# Fitting a nanobody to a DUF2769 protein

Oily side chains, charged groups and exposed loop backbone lie side by side at this site on a DUF2769 domain-containing protein from Methanosarcinales. A binder must cover the greasy parts without stranding polar groups that would otherwise bond to water.

Target sequence: MILKTVIKIDEEILKKVNCKKNLSCLSGTDICKVELCIDGKIHFIKCINLEPCHHRISFGYSFICKCPVRKELFNKYKI

Starting nanobody (VHH): DVQLQASGGGSVQAGGSLRLSCVASQNIDDFYNMGWYRQVPGSQRERVALIINSYKAYAGSVEGRFTISRDNAKNSIYLQMNNLKPEDSAVYYCRANNYNSYWGQGTQVTVSS

The predicted pose of the binder on its target:
């Protein structure tokens, strides 16, 4: 028997997300990677594309992502 | 060992339609997103469409003309391309992402004026 991990983003989260970048940070060359997560709630990210995103918040010398899709993907699958 | 096979390209007159297909070698529920990209020689691949569950997004240049869809029973995604323009001529690639990123081989679309 081969066990597979199904990667699925919650449909209700997808319905509510308002992303002006069409979730481009999840689709290849524009990936924002979570580098540090505190208590599953605070997700510090590093992005290849540094253009402003209303879900990306400056915090000292780092950035925090508040996007519910990015957070779920990391919390459930470490992606 | 993930295989993505894109097909359905061809030649068409401007204003015409084509439907691209991409068949995956495994259940497409195993990918958190899939999409279509296109490339003309000498340029970078351009993102055309993205699908995550029911969420769909399009490049501005194709919005209103192209529709991405998914059929889980056939392990396939599709790109319905309507009102085609010469600038839509490109090699079209499908892509799927999970812990890794996978690309299909591509299918040529040529639109004549």
């Amino acid at each position: 028997m081969i066990l597979k991990t199904v990667i699925k983003i919650d449909e209700e989260i997808l319905k509510k997300v308002n992303c002006k970048k069409n979730l481009s940070c999840l689709s290849g060359t524009d990936i924002c990677k979570v580098e540090l997560c505190i208590d599953g709630k605070i997700h510090f990210i590093k992005c290849i594309n540094l253009e402003p995103c209303h879900h990306r918040i400056s915090f000292g010398y780092s950035f925090i992502c508040k996007c519910p899709v990015r957070k779920e993907l990391f919390n459930k699958y470490k992606i | 060992d993930v295989q993505l096979q894109a097909s359905g390209g061809g030649s068409v007159q401007a204003g015409g339609s084509l439907r691209l297909s991409c068949v995956a070698s495994q259940n497409i529920d195993d990918f958190y997103n899939m999409g279509w990209y296109r490339q003309v020689p000498g340029s970078q691949r351009e993102r055309v469409a993205l699908i995550i569950n029911s969420y769909k997004a399009y490049a501005g240049s194709v919005e209103g003309r192209f529709t991405i869809s998914r059929d889980n029973a056939k392990n396939s995604i599709y790109l319905q391309m309507n009102n085609l323009k010469p600038e839509d001529s490109a090699v079209y690639y499908c892509r799927a992402n999970n812990y890794n990123s996978y690309w299909g081989q591509g299918t040529q679309v040529t639109v004549s004026s």

All structures and binding effects here come from computation rather than experiment. Numbering runs sequentially along each chain, not by an antibody scheme. Each variant is compared with the parent, the best design so far. Substitutions are always in the binder, which begins with no reliable placement on the target.

## Lys56Glu/Ala57Gly

Problem: What does reversing a charge and removing a methyl group in CDR2 do?

Solution: Predicted binding is reduced. Neither design docks convincingly, so contacts cannot explain the difference.

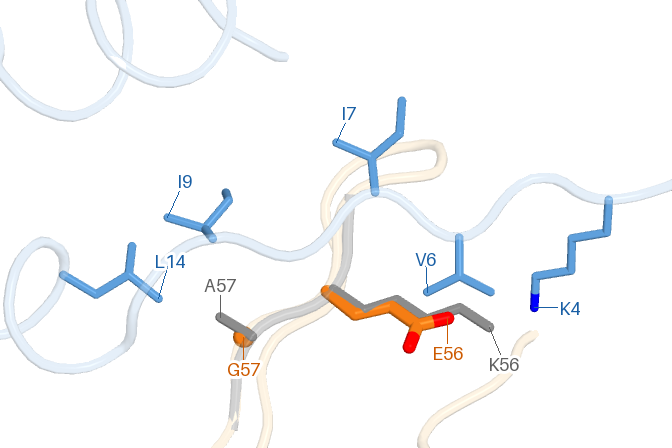
Lys56Glu/Ala57Gly with the old binder overlaid on the new pose, showing old side chains in gray, new ones in orange, and target residues including Val6, Ile7 and Ile9 in blue. The close-ups each come from a single predicted structure, whose polar contacts are dashed; only those that persist from model to model count as bonds in the text.

## Asp29Tyr/Tyr99Phe

Problem: How does an aromatic ring in CDR1 combine with one less hydroxyl in CDR3?

Solution: The variant is expected to be a weaker binder. It is more hydrophobic but still has no settled position.

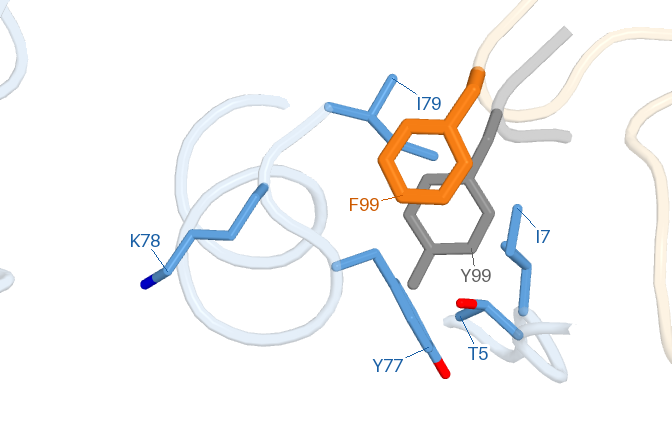
Tyr99Phe with target Tyr77, Lys78 and Ile79.

## Asp29Ile/Tyr55Phe/Tyr99Met

Problem: What if all three CDRs become greasier?

Solution: The modelled interface deteriorates. Placement remains uncertain, leaving no contacts to interpret.

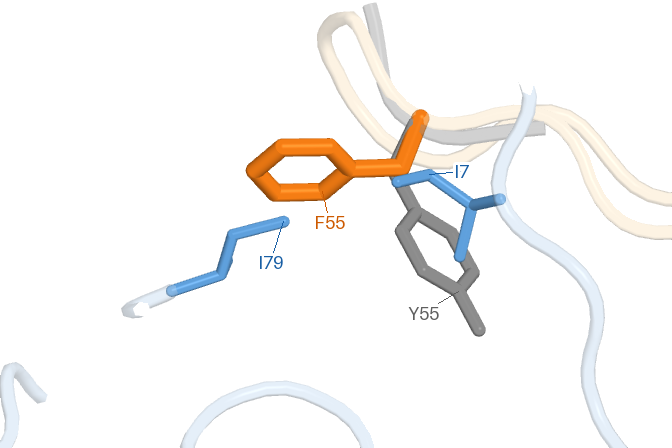
Tyr55Phe with target Ile7 and Ile79, the old binder overlaid on the new pose.

## Asp30Gly/Ser54Leu

Problem: What follows from removing a CDR1 acid and adding a CDR2 leucine?

Solution: Predicted binding is essentially unchanged. No dependable pose emerges, and the starting design stays the parent.

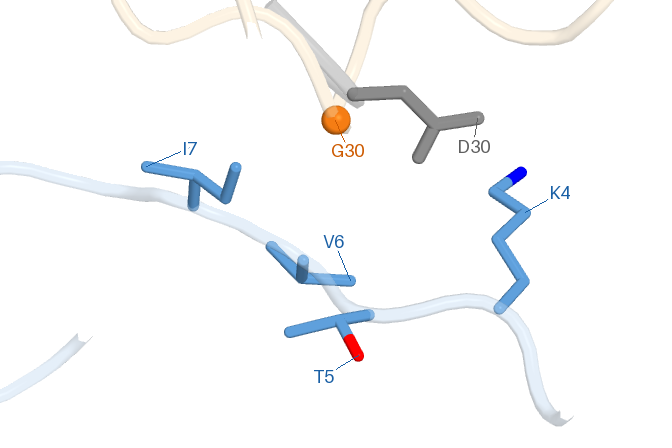
Asp30Gly beside target Lys4 to Ile7.

## Ser54Lys/Tyr55Asn/Ala57Tyr

Problem: How does CDR2 respond to an added positive charge and a relocated tyrosine?

Solution: A weaker binder is predicted. With neither design firmly docked, the cause is unclear.

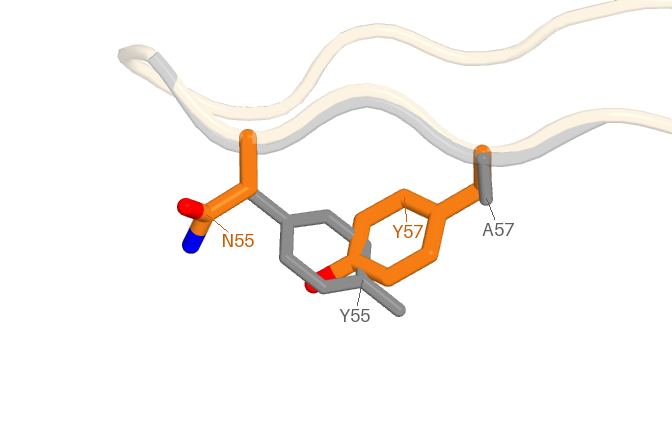
Tyr55Asn/Ala57Tyr, the old binder overlaid on the new pose, with no target residue near enough to draw.

## Ile52Phe

Problem: Does a flat ring suit this CDR2 position more than a branched chain?

Solution: Predicted binding falls. The ring alone is responsible, but no trustworthy pose shows why.

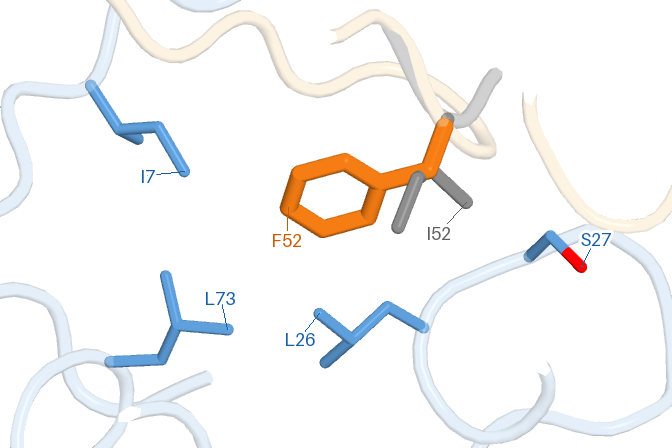
Ile52Phe with target Ile7, Leu26 and Leu73, the old binder overlaid on the new pose.

## Asn33Glu

Problem: What happens when a CDR1 amide becomes a longer acid?

Solution: The modelled interface improves, and this variant becomes the parent. The nanobody now takes a definite position, with Glu33 hydrogen-bonded to target Ser27. Its extra reach and strongly accepting carboxylate plausibly suit the serine hydroxyl.

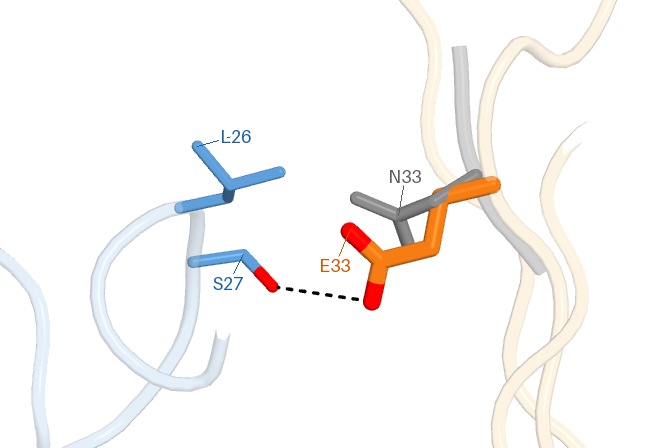
Asn33Glu with target Leu26 and Ser27.

## Asp30Leu/Glu33Leu/Tyr55Val

Problem: How do aliphatic side chains fare at these CDR1 and CDR2 positions?

Solution: Predicted binding is sharply reduced, and the pose becomes unreliable. In the parent, Asp30 only grazes target Val6, Glu33 bonds to Ser27, and Tyr55 rests on target Leu14 and Leu23. Leucine cannot make the Ser27 bond, a likely cost, though the three effects cannot be separated.

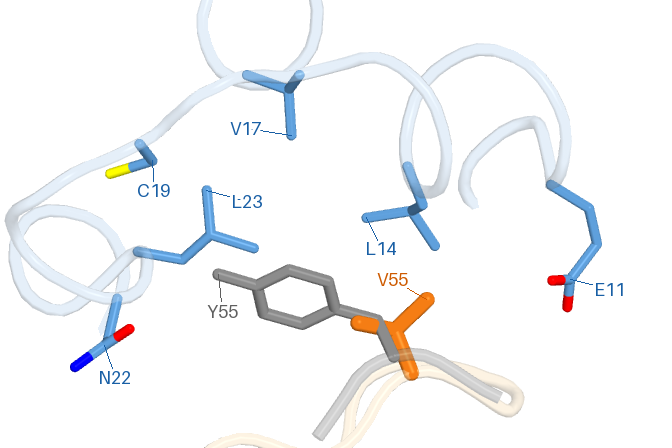
Tyr55Val with target Leu14, Asn22 and Leu23.

## Asp30Tyr/Asn53Gln/Ala57Gly

Problem: What comes of a CDR1 ring together with a longer amide and a glycine in CDR2?

Solution: A much stronger binder is expected, and all three substitutions are carried forward. Where Asp30 grazed target Val6, Tyr30 lies along Lys4, Thr5 and Val6. Gln53 keeps asparagine's hydrogen bonds to target Glu11 and the Ile9 backbone, and its packing moves from Glu11 and Leu14 to Lys8, Ile9 and Leu14. Gly57 gives up most of alanine's contact with target Asn22.

Elsewhere, binder Asp29 pairs backbone to backbone with target Ile7, and binder Tyr32 bonds to the target's Leu26 backbone, although some contacts with Ile9 and Asn22 disappear. Closer coverage of the target's N-terminal stretch may explain the gain, but no single substitution can claim it.

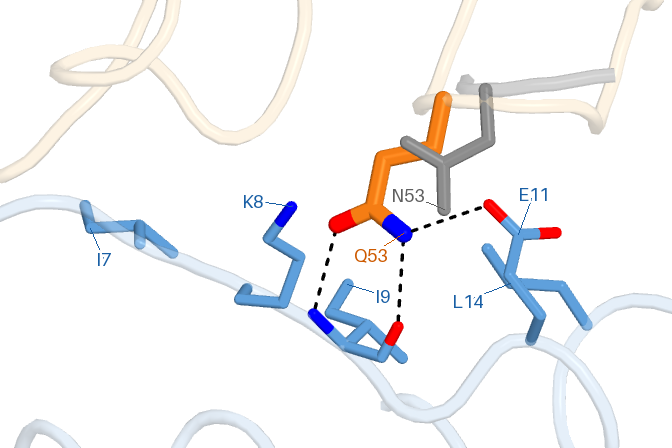
Asn53Gln with target Lys8, Ile9, Glu11 and Leu14.

## Gly57Lys/Asn98Trp/Tyr102Val

Problem: What is the effect of changing one CDR2 and two CDR3 residues that make little or no contact?

Solution: The modelled interface deteriorates badly, and docking becomes uncertain. Gly57 only brushes target Asn22, Asn98 brushes target Ile7 and Ile79, and Tyr102 has no steady partner. Such slight contacts do not explain the loss, though lysine or tryptophan may lack room.

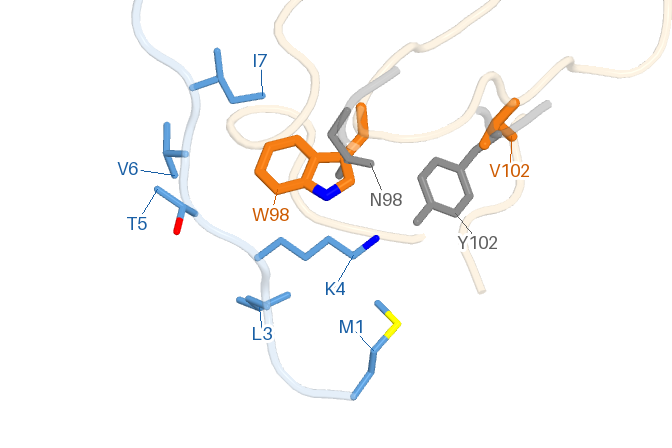
Asn98Trp/Tyr102Val with target Leu3, Thr5 and Ile7.

## Tyr30Asp/Ile52Leu/Gln53Asn

Problem: What if positions 30 and 53 revert while CDR2's Ile52 becomes its isomer?

Solution: Predicted binding drops steeply, with no credible pose. Aspartate cannot match Tyr30's broad contact with target Lys4 to Val6, and asparagine is shorter than Gln53. Leucine may also fit target Leu14 and Leu23 differently from Ile52, so the reversions may not be the whole cause.

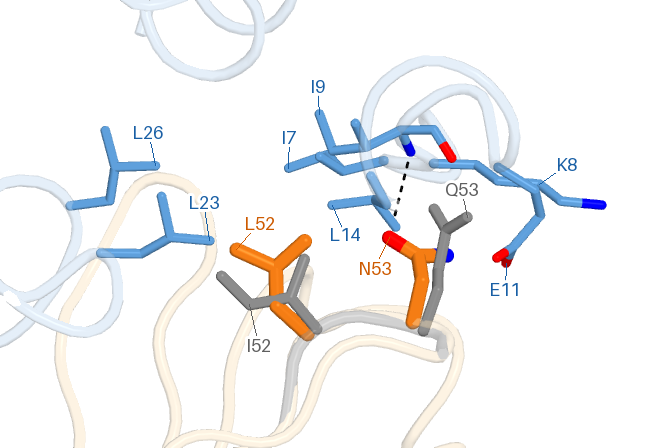
Gln53Asn/Ile52Leu with target Ile9, Glu11, Leu14 and Leu23.

## Tyr32Asp/Glu33Ser

Problem: Can CDR1's acid move one place along, with serine taking its old position?

Solution: This is expected to be a far weaker binder, and it has no secure placement. The parent's Tyr32 sits against target Ile7, Leu73 and Ile79 and bonds to the Leu26 backbone. A carboxylate probably suits that oily patch poorly, and serine may fall short of Glu33's partner, Ser27.

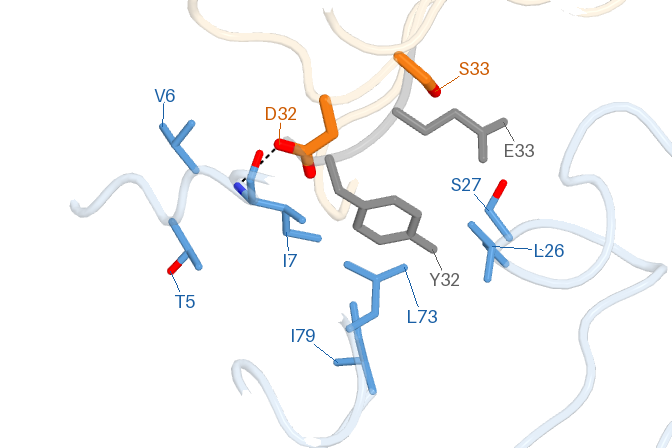
Tyr32Asp/Glu33Ser with target Ile7, Ser27, Leu73 and Ile79.

## Tyr32Arg/Leu50Phe

Problem: How does a long cation in CDR1 work alongside a ring in CDR2?

Solution: Predicted binding is greatly reduced. The pose shifts, and Arg32 touches target Ile7 and Ser27 but loses tyrosine's contacts with Leu73, Ile79 and the Leu26 backbone. Phe50 presses on target Asn22, which Leu50 only skimmed, while binder Asp29 loses its backbone pairing with Ile7. Position 32 seems to favor an uncharged ring, although neither replacement is tested alone.

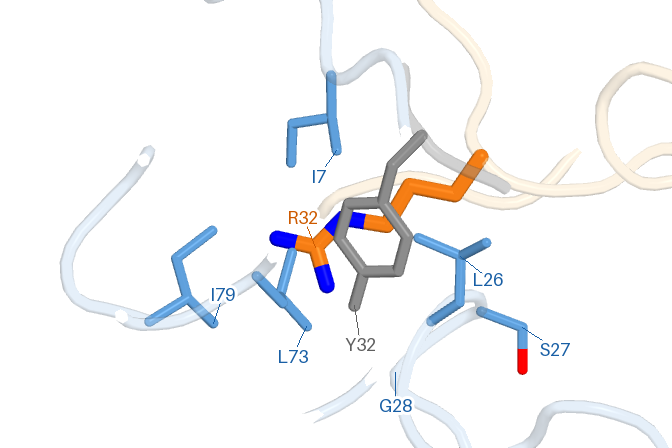
Tyr32Arg with target Ile7, Ser27, Leu73 and Ile79.

## Ser54Lys

Problem: Ser54 in CDR2 hydrogen-bonds to target Glu11, so what does a positive charge do here?

Solution: The modelled interface deteriorates severely, and no reliable pose remains. Opposite charges do not guarantee a salt bridge. Lysine may be too long for a gap that serine spans directly.

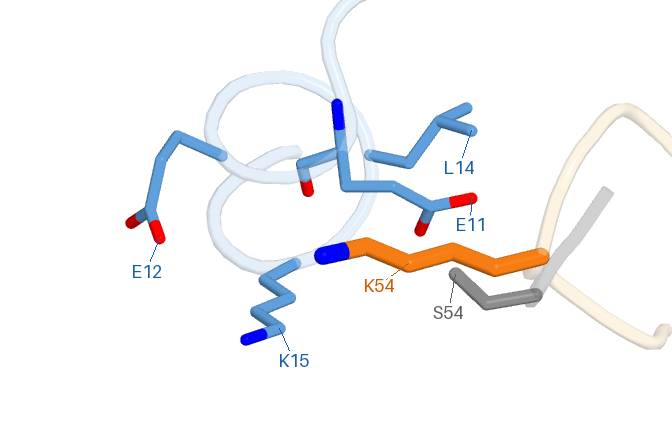
Ser54Lys with target Glu11, Glu12 and Lys15, the variant overlaid on the parent's pose.

## Gln26Asp/Glu33Thr

Problem: What happens when CDR1 gains an acid at one end and loses one at the other?

Solution: Predicted binding is reduced. Asp26 forms a salt bridge with target Lys4, which Gln26 hardly reached, but Thr33 merely brushes target Leu26 and Ser27. Binder Tyr37 picks up a hydrogen bond to Ser27, yet the gains apparently fail to offset losing Glu33's.

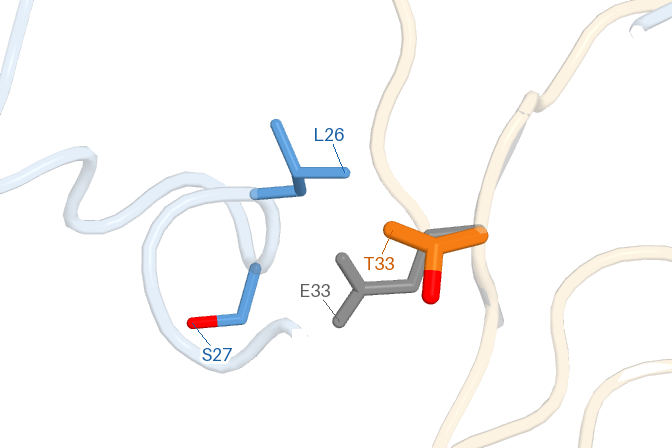
Glu33Thr with target Leu26 and Ser27.

## Ile52Gly/Tyr99Gln

Problem: What follows from deleting a CDR2 side chain and swapping a CDR3 ring for an amide?

Solution: A much weaker binder is predicted, with no convincing placement. Ile52 covers target Leu14 and Leu23, while Tyr99 lies on target Tyr77 and Ile79 and bonds to the Tyr77 backbone. Both substitutions remove nonpolar surface, and either could be costly.

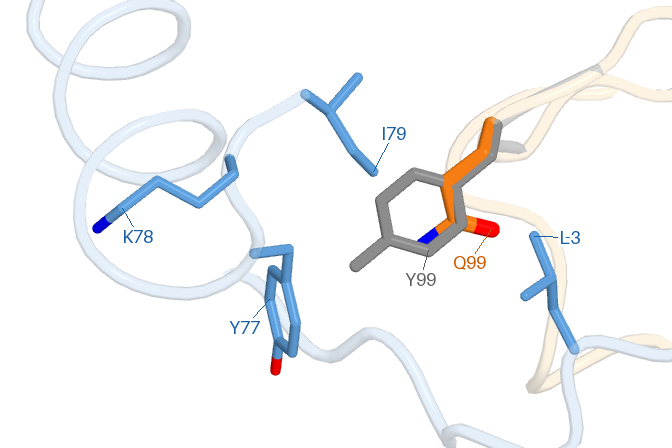
Tyr99Gln with target Tyr77 and Ile79, the variant overlaid on the parent's pose.

## Gln53Lys

Problem: How does an amine compare with CDR2's amide beside target Glu11?

Solution: Predicted binding falls dramatically, and the pose is no longer dependable. Glutamine's neutral amide bonds to both Glu11 and the target's Ile9 backbone, as asparagine's did. Lysine cannot accept a hydrogen bond and brings positive charge near target Lys8, either of which may matter.

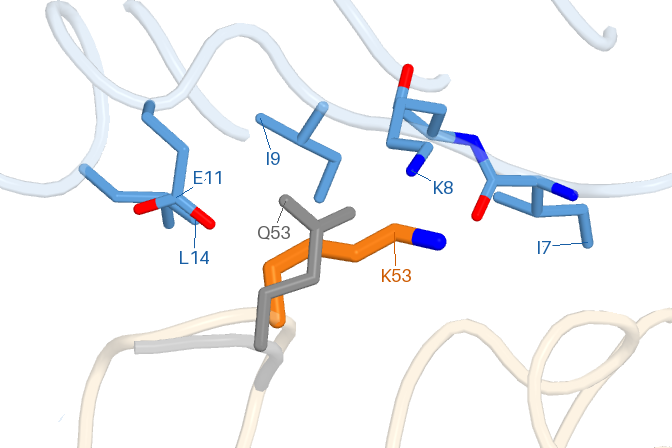
Gln53Lys with target Lys8, Ile9 and Glu11, the variant overlaid on the parent's pose.

## Tyr55Thr/Tyr102Trp

Problem: What results from a smaller side chain in CDR2 and a larger one in CDR3?

Solution: Predicted binding is improved, making this the new parent. Thr55 still packs against target Asn22 and Leu23, but lacks tyrosine's Val17 contact and Asn22 hydrogen bond. Trp102 reaches target Leu3, whereas Tyr102 had no steady contact. Binder Val2 also meets Leu3, and binder Gln26 bonds to the backbone of target Met1 and Leu3. This hold on the N-terminus probably outweighs the losses around CDR2, though neither substitution is isolated.

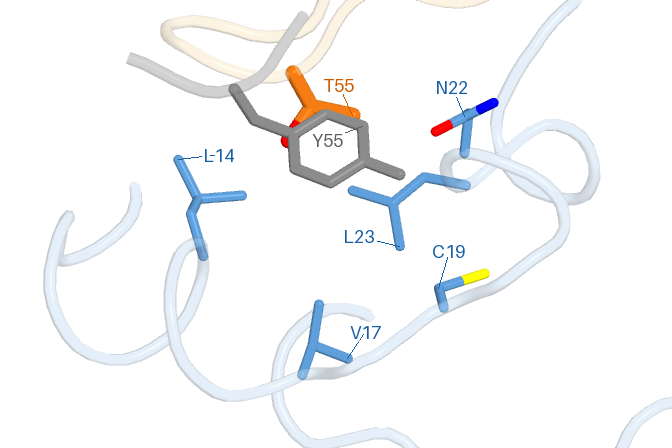
Tyr55Thr with target Val17, Asn22 and Leu23.

## Tyr30Phe/Arg95Gly

Problem: What if CDR1 loses a hydroxyl and CDR3 loses an arginine?

Solution: The modelled interface deteriorates markedly, leaving placement uncertain. The parent's Tyr30 lies along target Leu3 to Val6, and Arg95 rests on target Gly28 and Thr29. Phenylalanine keeps the ring while glycine removes a whole side chain, so Arg95Gly is the likelier, though unproven, cause.

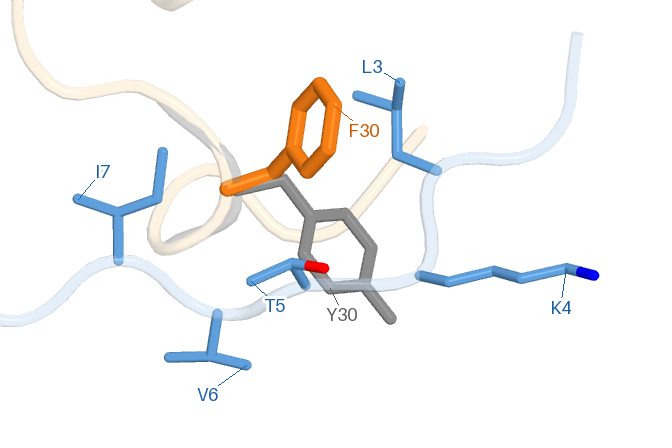
Tyr30Phe with target Leu3 to Ile7, the variant overlaid on the parent's pose.

## The best design

The best design carries Asp30Tyr/Asn33Glu/Asn53Gln/Tyr55Thr/Ala57Gly/Tyr102Trp. It is expected to bind far more strongly than the starting nanobody, with moderate confidence in the modelled interface.

Final sequence: DVQLQASGGGSVQAGGSLRLSCVASQNIDYFYEMGWYRQVPGSQRERVALIIQSTKGYAGSVEGRFTISRDNAKNSIYLQMNNLKPEDSAVYYCRANNYNSWWGQGTQVTVSS

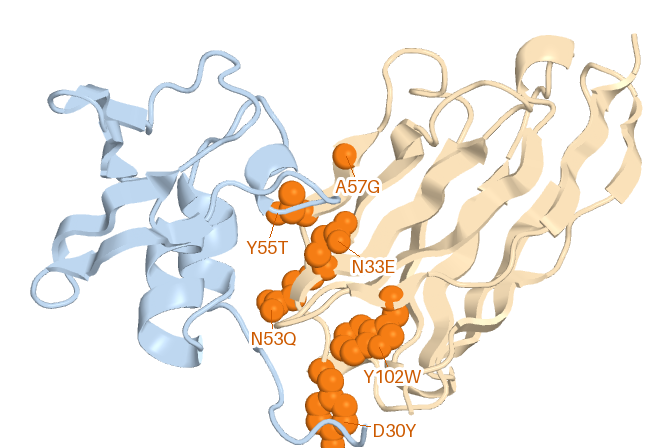
The final complex, with the target in pale blue, the binder in pale orange and substituted side chains as orange spheres.

## What this target wants

The predictions favor aromatic cover for the target's nonpolar surfaces: binder Tyr30 along Leu3 to Val6, Trp102 on Leu3, Tyr32 against Ile7, Leu26, Leu73 and Ile79, and Tyr99 on Tyr77 and Ile79. Binder Ile52 supplies a branched chain for Leu23 and Leu26, with Thr55 and Arg95 packing on the loop residues to either side. Most of this evidence comes from combined substitutions.

Single substitutions support three polar choices: a long acid at binder position 33 for target Ser27, a neutral amide at 53 for Glu11 and the Ile9 backbone, and a small hydroxyl at 54 for Glu11. The target's N-terminal backbone offers further hydrogen bonds to binder Asp1, Gln26 and Asp29.

The predictions argue against lysine at 53 or 54 despite the neighboring acid. More tentatively, they disfavor charge at 32, short or oily side chains at 33, and glycine at 52 or 95.